How a small helical binder sits on PilT, and what each side chain does there

The surface in question is a mostly apolar patch on the target, built from neighbouring helices and a connecting loop. Isoleucine, methionine, tryptophan, valine and leucine side chains form its middle, while arginines and a few polar groups sit among and around them. The target is the bacterial protein annotated as twitching motility protein PilT, possibly just one domain of it. The binder is a 71-residue helical protein that covers the patch with its first and third helices. All structures and outcomes here are computed by a prediction model, and none has been confirmed by experiment.

Target sequence: MRIEWGDLPLKTTRAWHIQSERESFEKVLEEVSSVKNTTNISALVEKASLKYGIPKEILMAIISVESGFNPRAYNKNKDGTEDRGLMQVNYQHNLSLMKEYGITDPEQLYDPELNIEIGARILYENYKRFGNWIMAIKAYNGLKADNWDYVRKVLSKVSEFRRSY

Starting binder sequence: MSKKEMIRQNRKFLKKLIKSIIKLAIQAGREDDKELNEILRKTKKSYKKNDFNKTMEYYIEFLPKFNEKEQ

Structure prediction before any mutation:
């Protein structure tokens, strides 16, 4: 094995990780107990998880990182395209799926059920393409982008959600 | 993306994750923790085999075990 206990410097990154995890757990508990958004979102994630064979914690983690569970989340990308909703689905980059689901108005992507279904479908197609979750998650945010911090954040959230369940 | 490039990128990313959990264990004074060392052993073994899903799962398993001692 190339990695040994004494090879790494001792003073980087520790404080960020420890503080983030404790605060995130308490925040997750409060959000999960919310009557309206969390209960509906959890049921929709379970449905999509069973449909596509995606671990539900991965879907929950992506929702957490993408929108913070805000079904009205909106972001404009550098290329002028737009991400909407819980899983930050991009209408312009997913026109074949939009047609398949009968979506003609990007504002329809704010619907939690539709957003989670399409986001899960995209992730499922990525998993079929790459055969592993790391690349499936990476590709969800942009296969060619320098976005490994995104993948790290998602995996950290998966760990948090598994503690909560 | 080619299969070869996908493997290279996964290995590079996972190597960084493995280094980070080793660093965290050392910084917390837990390099002699038997449970953390067993998870780390499994992580390194699956990494060597390019079993990326298992390597990911062991990494995810490690984080809660580390944080249990933080309380």
């Amino acid at each position: 094995m190339r990695i040994e206990w004494g090879d790494l410097p001792l003073k980087t990154t520790r404080a960020w990780h420890i503080q983030s995890e404790r605060e995130s757990f308490e925040k997750v508990l409060e959000e999960v107990s919310s009557v309206k958004n969390t209960t509906n979102i959890s049921a929709l994630v379970e449905k999509a998880s069973l449909k596509y064979g995606i671990p539900k914690e991965i879907l929950m983690a992506i929702i957490s990182v993408e929108s913070g569970f805000n079904p009205r989340a909106y972001n404009k990308n550098k290329d002028g395209t737009e991400d909407r909703g819980l899983m930050q689905v991009n209408y312009q980059h997913n026109l074949s799926l939009m047609k398949e689901y009968g979506i003609t108005d990007p504002e329809q992507l704010y619907d939690p059920e539709l957003n989670i279904e399409i986001g899960a479908r995209i992730l499922y197609e990525n998993y079929k393409r790459f055969g592993n979750w790391i690349m499936a998650i990476k590709a969800y945010n942009g296969l060619k982008a320098d976005n490994w911090d995104y993948v790290r954040k998602v995996l950290s959230k998966v760990s948090e959600f598994r503690r909560s369940y | 993306m080619s299969k070869k490039e996908m493997i290279r990128q996964n290995r590079k990313f996972l190597k960084k994750l493995i280094k980070s959990i080793i660093k965290l264990a050392i910084q917390a004074g837990r390099e002699d923790d038997k449970e953390l060392n067993e998870i780390l052993r499994k992580t390194k073994k699956s990494y060597k085999k390019n079993d990326f899903n298992k390597t990911m799962e062991y990494y995810i398993e490690f984080l809660p075990k580390f944080n249990e001692k933080e309380q």

In the starting model, binder F13 on helix 1 is the busiest residue, resting against the target's I134, W148, V151, R152 and L155. Nearby, binder M6, N10 and L14 meet the target's I134 and M135 region. On helix 3, binder M56, Y59, I60 and L63 run along the target's L155, V158 and S159, binder N53 hydrogen-bonds to the target's Y127 and to the backbone of its W133, and binder E57 forms a salt bridge with the target's R162. The starting design is the first baseline. Each trial changes the current baseline, and a variant replaces it only if predicted binding improves.

Trial 1 makes two changes on helix 3, E57T and L63Y. E57 holds the salt bridge to the target's R162, and L63 rests against the target's S159. Predicted binding is strongly reduced, and the baseline stays. The model no longer places the binder reliably, so new contacts can't be read. Threonine has no charge to offer R162, which may contribute, but the two changes aren't separated.

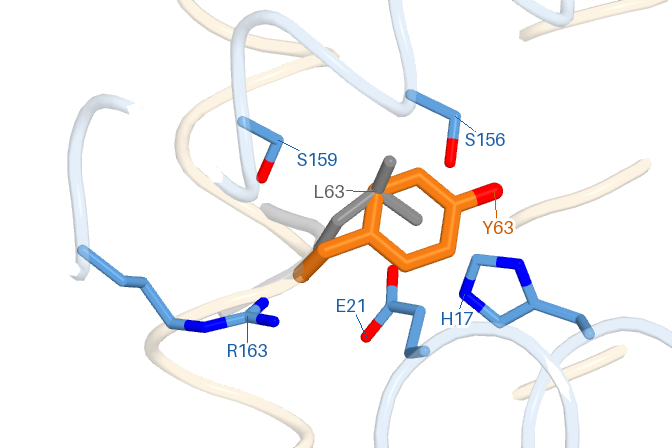
L63Y, laid onto the earlier design's pose, with the old side chain in gray, the new one in orange and target residues H17, E21, S156, S159 and R163 in blue. The close-ups each come from a single predicted structure, whose polar contacts are dashed; a bond that most other predictions lack is treated as absent in the text.

Trial 2 combines F13R, I26D, K44S and L63F. F13 is the central aromatic described above and L63 touches the target's S159, while I26 and K44 have no steady target contact. The result is a large drop in predicted binding, so the baseline is kept. Again the variant has no dependable placement. A charged arginine in place of phenylalanine is a poor match for an apolar patch, a plausible but unproven cause given three companions.

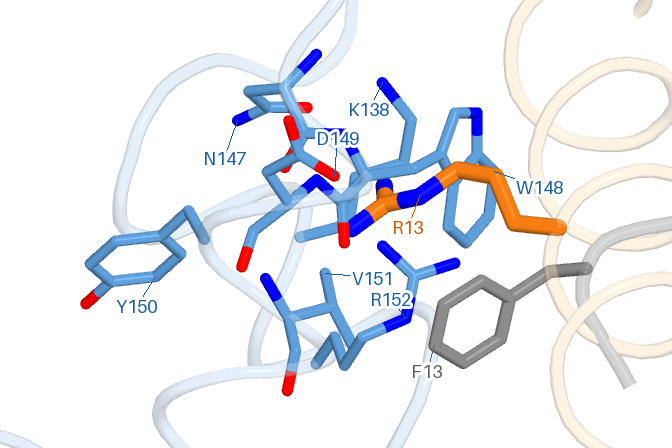
F13R, laid onto the earlier design's pose, near target residues K138, N147, W148, D149, Y150, V151 and R152.

Trial 3 is a single change, K48R, on helix 2, where K48 makes no steady contact with the target. Predicted binding is essentially unchanged, and the baseline stays as it is. The pose shifts a little, but R48 doesn't settle on the target either. Swapping one positive side chain for another away from the interface would be expected to matter little.

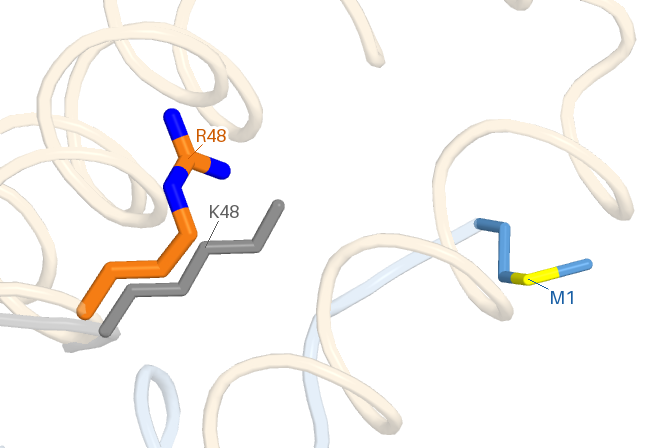
K48R, with target residue M1 drawn.

Trial 4 pairs F13V with L63Q, so the central aromatic and the leucine beside the target's S159 both change. Predicted binding is much reduced, and the baseline holds. V13 keeps the target's I134 and V151 but loses W148, R152 and L155, while Q63 only grazes S159. Binder M6 moves from the target's M135 to its F130, and binder N53 loses its hydrogen bond to Y127. Valine is probably too small to replace phenylalanine's contacts, though L63Q may share the blame.

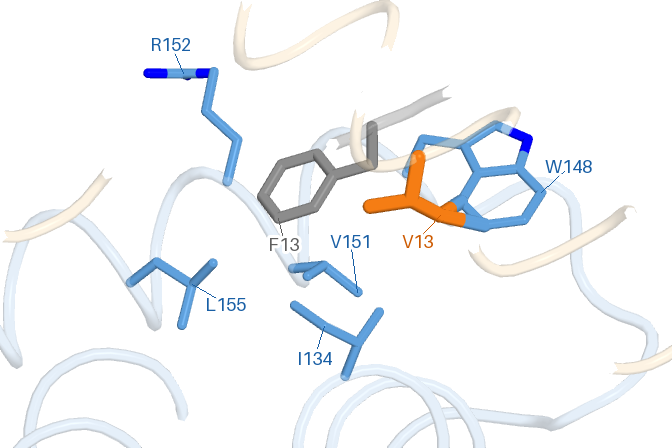
F13V, with target residues I134, W148, V151, R152 and L155.

Trial 5 brings F13L, I18F, N67M and Q71R. Besides F13's five contacts, only N67 is near the target, lightly touching R163; I18 and Q71 have no steady contact. Predicted binding falls sharply, and the baseline remains. There is no trustworthy pose to interpret. Leucine is apolar but lacks an aromatic ring, which may be part of the problem, with three other changes clouding the picture.

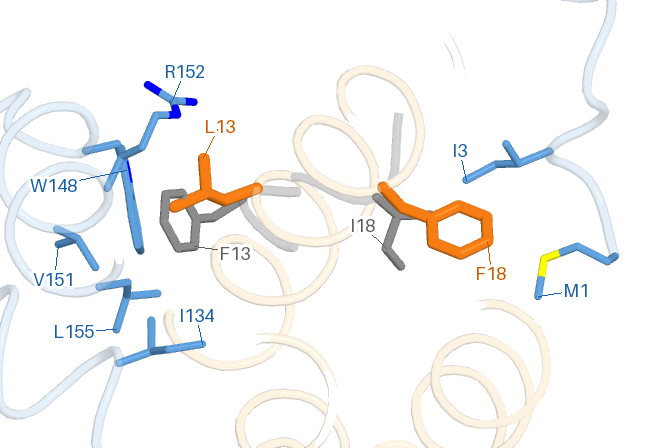
F13L and I18F, laid onto the earlier design's pose, with target residues M1, I3, I134, W148, V151, R152 and L155.

Trial 6 tests M6A and R30L. M6, on helix 1, rests against the target's M135, and R30, in a loop, has no steady target contact. This time predicted binding is improved, so both changes are carried into a new baseline. A6 now meets the target's F130 as well as M135, and L30 still touches nothing steadily. A smaller apolar side chain may simply fit better at position 6, although R30L can't be excluded as a contributor.

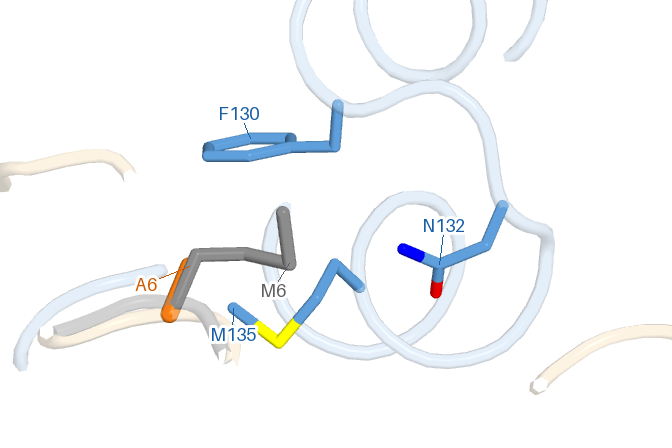
M6A, with target residues F130, N132 and M135.

Trial 7 changes one residue, F13Q, replacing the aromatic that sits among the target's I134, W148, V151, R152 and L155. Predicted binding is strongly reduced, and the baseline from trial 6 stays. Q13 touches the target's M135, K138 and W148, and even gains a hydrogen bond to W148. Binder M1, L17 and I60 also pick up contacts, while N10 loses I134 and N53 loses its bond to Y127. Here the loss does belong to position 13: a polar amide seems unable to make up for an apolar aromatic ring.

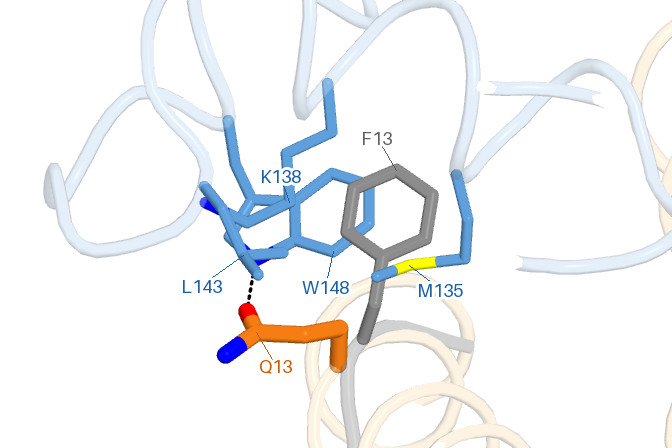
F13Q, with the old binder laid onto the new pose, and target residues M135, K138, L143 and W148.

Trial 8 alters four contact residues: M1F, F13N, E57F and I60K. M1 rests on the target's M135 and L143, F13 fills its usual place, E57 pairs with R162, and I60 lies against V158 and S159 with a hydrogen bond from its own backbone to S159. Predicted binding drops by a large margin, and the baseline is untouched. The pose is too uncertain to read. Putting polar or charged groups at two apolar contact positions is a likely handicap, but no single change can be singled out.

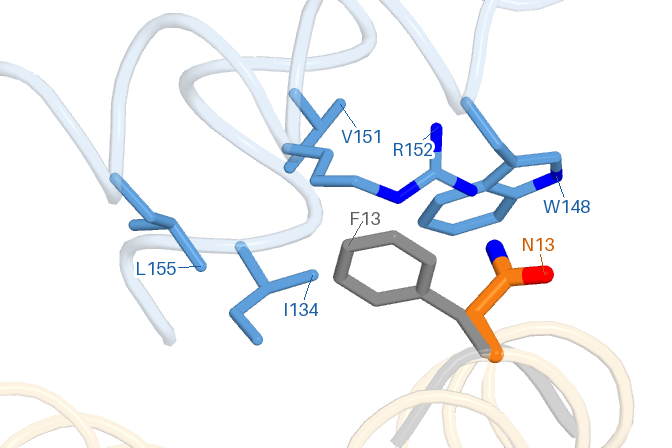
F13N, laid onto the earlier design's pose, with target residues I134, W148, V151, R152 and L155.

Trial 9 is N10V alone. N10, on helix 1, hydrogen-bonds to the target's N132 and rests against its I134 and M135. Predicted binding is improved, and V10 joins the baseline. The hydrogen bond is gone, but V10 keeps I134 and M135, and after a pose shift binder I18 and K44 both reach the target's W5. An apolar side chain facing two apolar ones probably outweighs the lost polar contact.

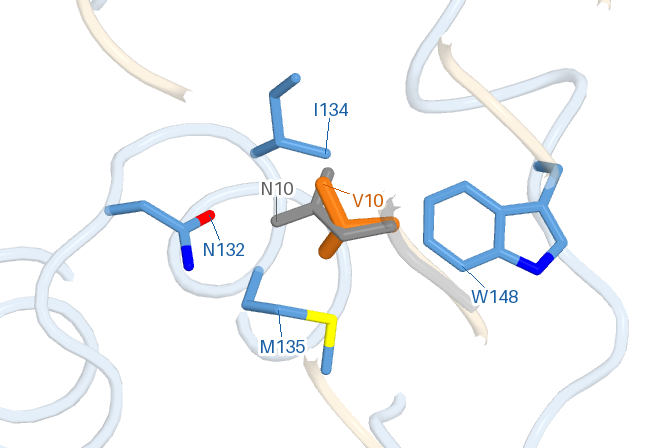
N10V, with the old binder laid onto the new pose, and target residues N132, I134, M135 and W148.

Trial 10 introduces Q9W, K15W, Q27L and K48Q. Q9 sits against the target's W148, Q27 just brushes T12, and K15 and K48 have no steady contact. Predicted binding is reduced, so the baseline keeps its original residues. Yet contacts are mostly added: W9 covers the target's K138, W148 and V151, W15 meets W5, L27 meets L8, and binder K12 and K16 reach W148. Only binder M1's contact with M135 is lost. The contact picture doesn't explain the decline; it does show that more contact need not mean stronger predicted binding.

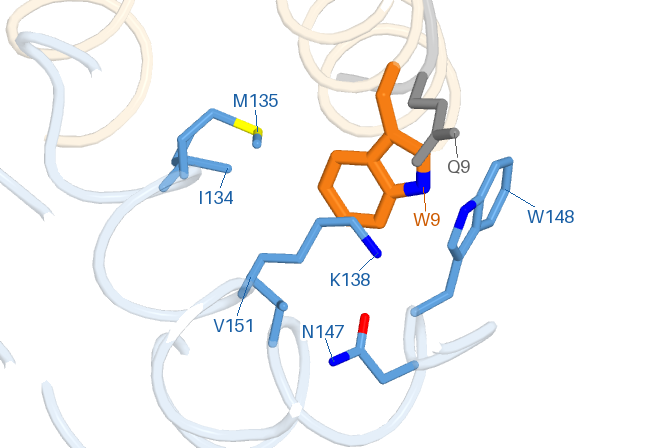
Q9W, with target residues I134, M135, K138, N147, W148 and V151.

Trial 11 pairs M1F with K48W. M1 touches the target's M135 and L143, and K48 touches nothing steadily. Predicted binding is reduced, and the baseline stays. F1 keeps both of M1's contacts and W48 gains none, while binder I18 and K44 let go of the target's W5. These contacts give no clear reason for the result, and the two changes aren't separated.

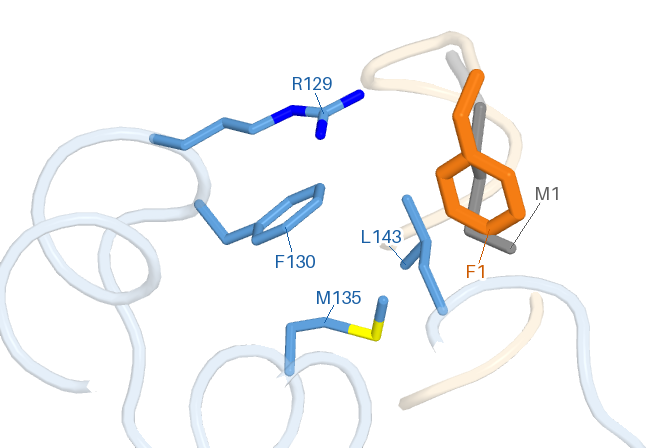
M1F, with target residues R129, F130, M135 and L143.

Trial 12 is the single change A28G, near the end of helix 1, at a residue with no steady target contact. Predicted binding is about the same, and the baseline is retained. G28 also stays clear of the target, though binder I18 and K44 again lose W5. Those two contacts therefore seem to contribute little.

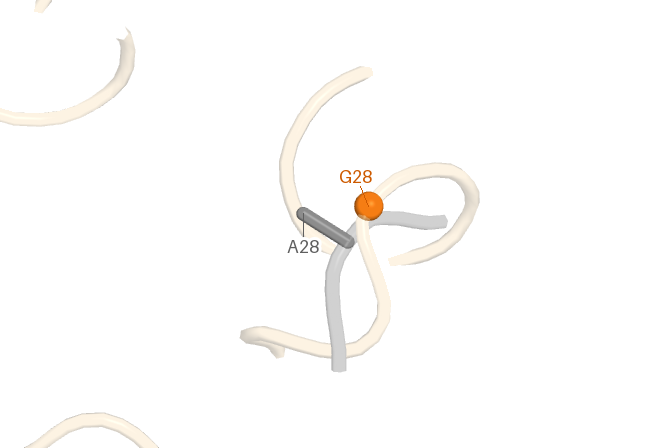
A28G, where no target residue is close enough to be drawn.

Trial 13 combines F13Y, L17I, K44R and F66W. F13 has its five contacts, L17 lightly touches the target's R152 and L155, K44 rests on W5, and F66 has no steady contact. Predicted binding is reduced, leaving the baseline in place. Y13 keeps I134, W148 and V151 but not R152 or L155, while I17 and R44 lose their target contacts. Binder N53 gains contact with W133, and I18 leaves W5. Tyrosine's added polar hydroxyl may suit this apolar site less well, but the other changes could matter too.

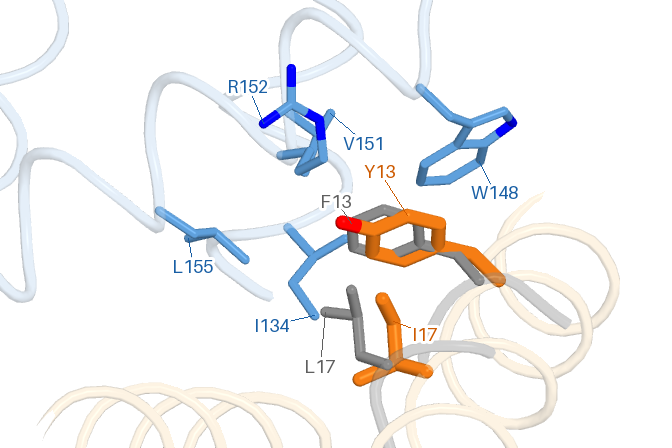
F13Y and L17I, with target residues I134, W148, V151, R152 and L155.

Trial 14 makes the changes K3D, Q9Y, K19L and Y59L. Q9 rests on the target's W148; the others have only light contacts, K3 with R129, K19 with W5 and L8, and Y59 with L155. Predicted binding is strongly reduced, and the baseline survives. With no reliable placement, the contacts can't explain why, and four changes together leave the cause open.

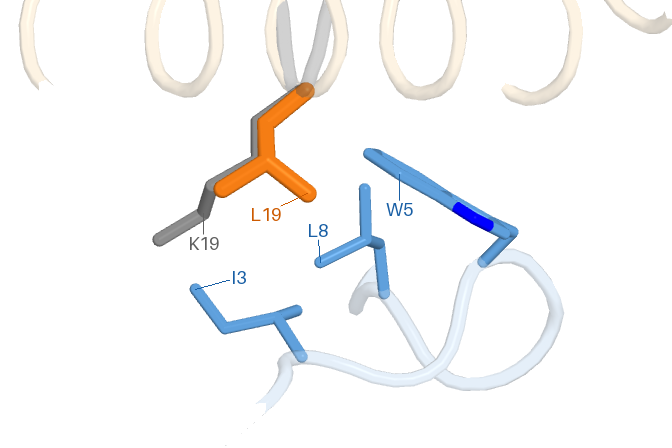
K19L, laid onto the earlier design's pose, with target residues I3, W5 and L8.

Trial 15 tries M1Q, F13W, L24F and L63A. M1 touches the target's M135 and L143, F13 holds its five contacts, L24 brushes I18, and L63 lightly touches S159. Predicted binding is again far lower, so the baseline is unchanged. W13 keeps all five of F13's contacts. Q1 loses its own, F24 moves to the target's M1 and I3, and A63 shifts to W5. Position 13's contacts clearly don't account for the drop, and its cause can't be assigned.

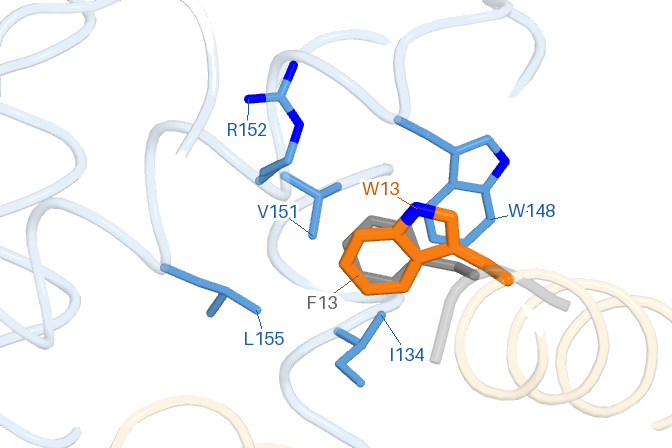
F13W, with target residues I134, W148, V151, R152 and L155.

Trial 16 applies I7D, K54A, P64V and E70M. P64, on helix 3, rests against the target's R163, E70 forms a salt bridge with R14, and I7 and K54 have no steady contact. Predicted binding is improved, and all four changes enter the baseline. V64 now meets the target's S159, as does binder L63, and D7 lightly touches F130 and N132. A54 and M70 touch nothing steadily, so the R14 salt bridge is gone. Binder M1 loses M135, F13 loses L155 and I18 loses W5. Contacts alone don't reveal which change helps.

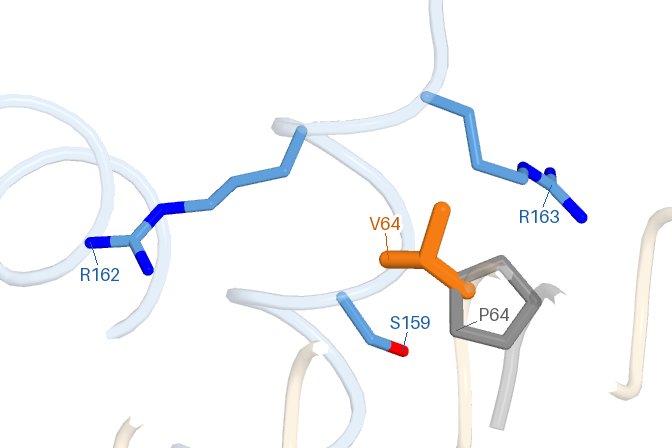
P64V, with target residues S159, R162 and R163.

Trial 17 changes A6V, I60M, V64T and Q71Y. A6 touches the target's F130 and M135, I60 touches V158 and S159, V64 touches S159, and Q71 has no steady contact. Predicted binding is strongly reduced, and the baseline from trial 16 stands. V6 keeps M135 but loses F130, M60 swaps S159 for L155, T64 returns to R163, and binder L63 drops S159. The weakened contact with S159 may be involved, but no individual change is isolated.

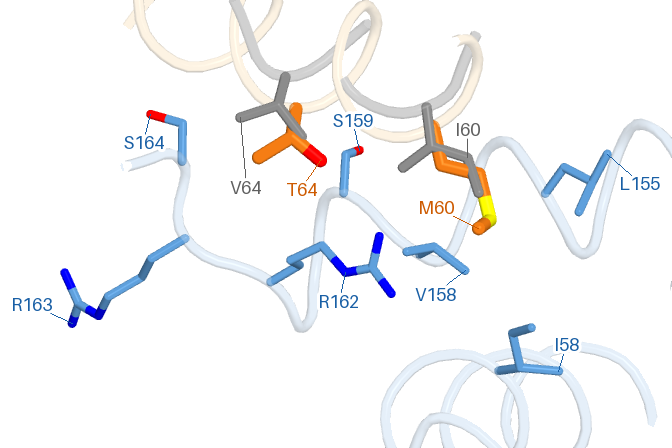
I60M and V64T, with target residues I58, L155, V158, S159, R162, R163 and S164.

The best design overall is therefore the trial 16 variant, carrying M6A, I7D, N10V, R30L, K54A, P64V and E70M. Its predicted binding is far better than the starting design's, and its modelled interface is confident.

Final binder sequence: MSKKEADRQVRKFLKKLIKSIIKLAIQAGLEDDKELNEILRKTKKSYKKNDFNATMEYYIEFLVKFNEKMQ

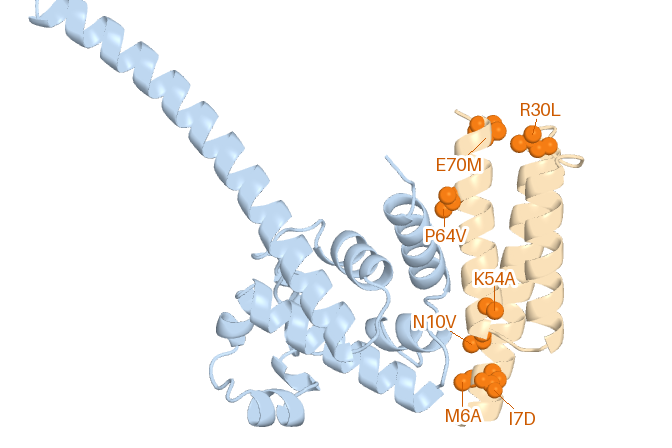
The whole final complex, with the target in pale blue, the binder in pale orange and the side chains that differ from the start as orange spheres.

What does this target want from a binder? Above all, the predictions favor phenylalanine at position 13, against the target's I134, W148, V151 and R152. No replacement tried there improves predicted binding. Glutamine fails on its own, whereas arginine, valine, leucine, asparagine, tyrosine and tryptophan were all tested alongside other changes. At position 10, an apolar valine facing I134 and M135 is favored over asparagine, and that result stands alone. Position 6 seems to prefer a small alanine near F130 and M135, with the caution that both methionine's replacement and the later valine came with other changes.

On helix 3, leucine at 63, isoleucine at 60 and valine at 64 line the target's V158 and S159 region. Substitutes for the first two appear only in variants with strongly reduced predicted binding, always in company, so keeping them is the safer choice rather than a proven need. The same holds for the acidic E57 opposite R162. Binder L14, F52, N53 and M56 also sit in the final interface but were never changed, so their importance is untested.

The predictions advise against a polar side chain at position 13, and against assuming that bulk helps: tryptophan at position 9 adds contacts in a variant that does worse. Contacts with the target's W5 look dispensable. Away from the interface, K48R and A28G each leave predicted binding unchanged, so effort is better spent on the apolar centre.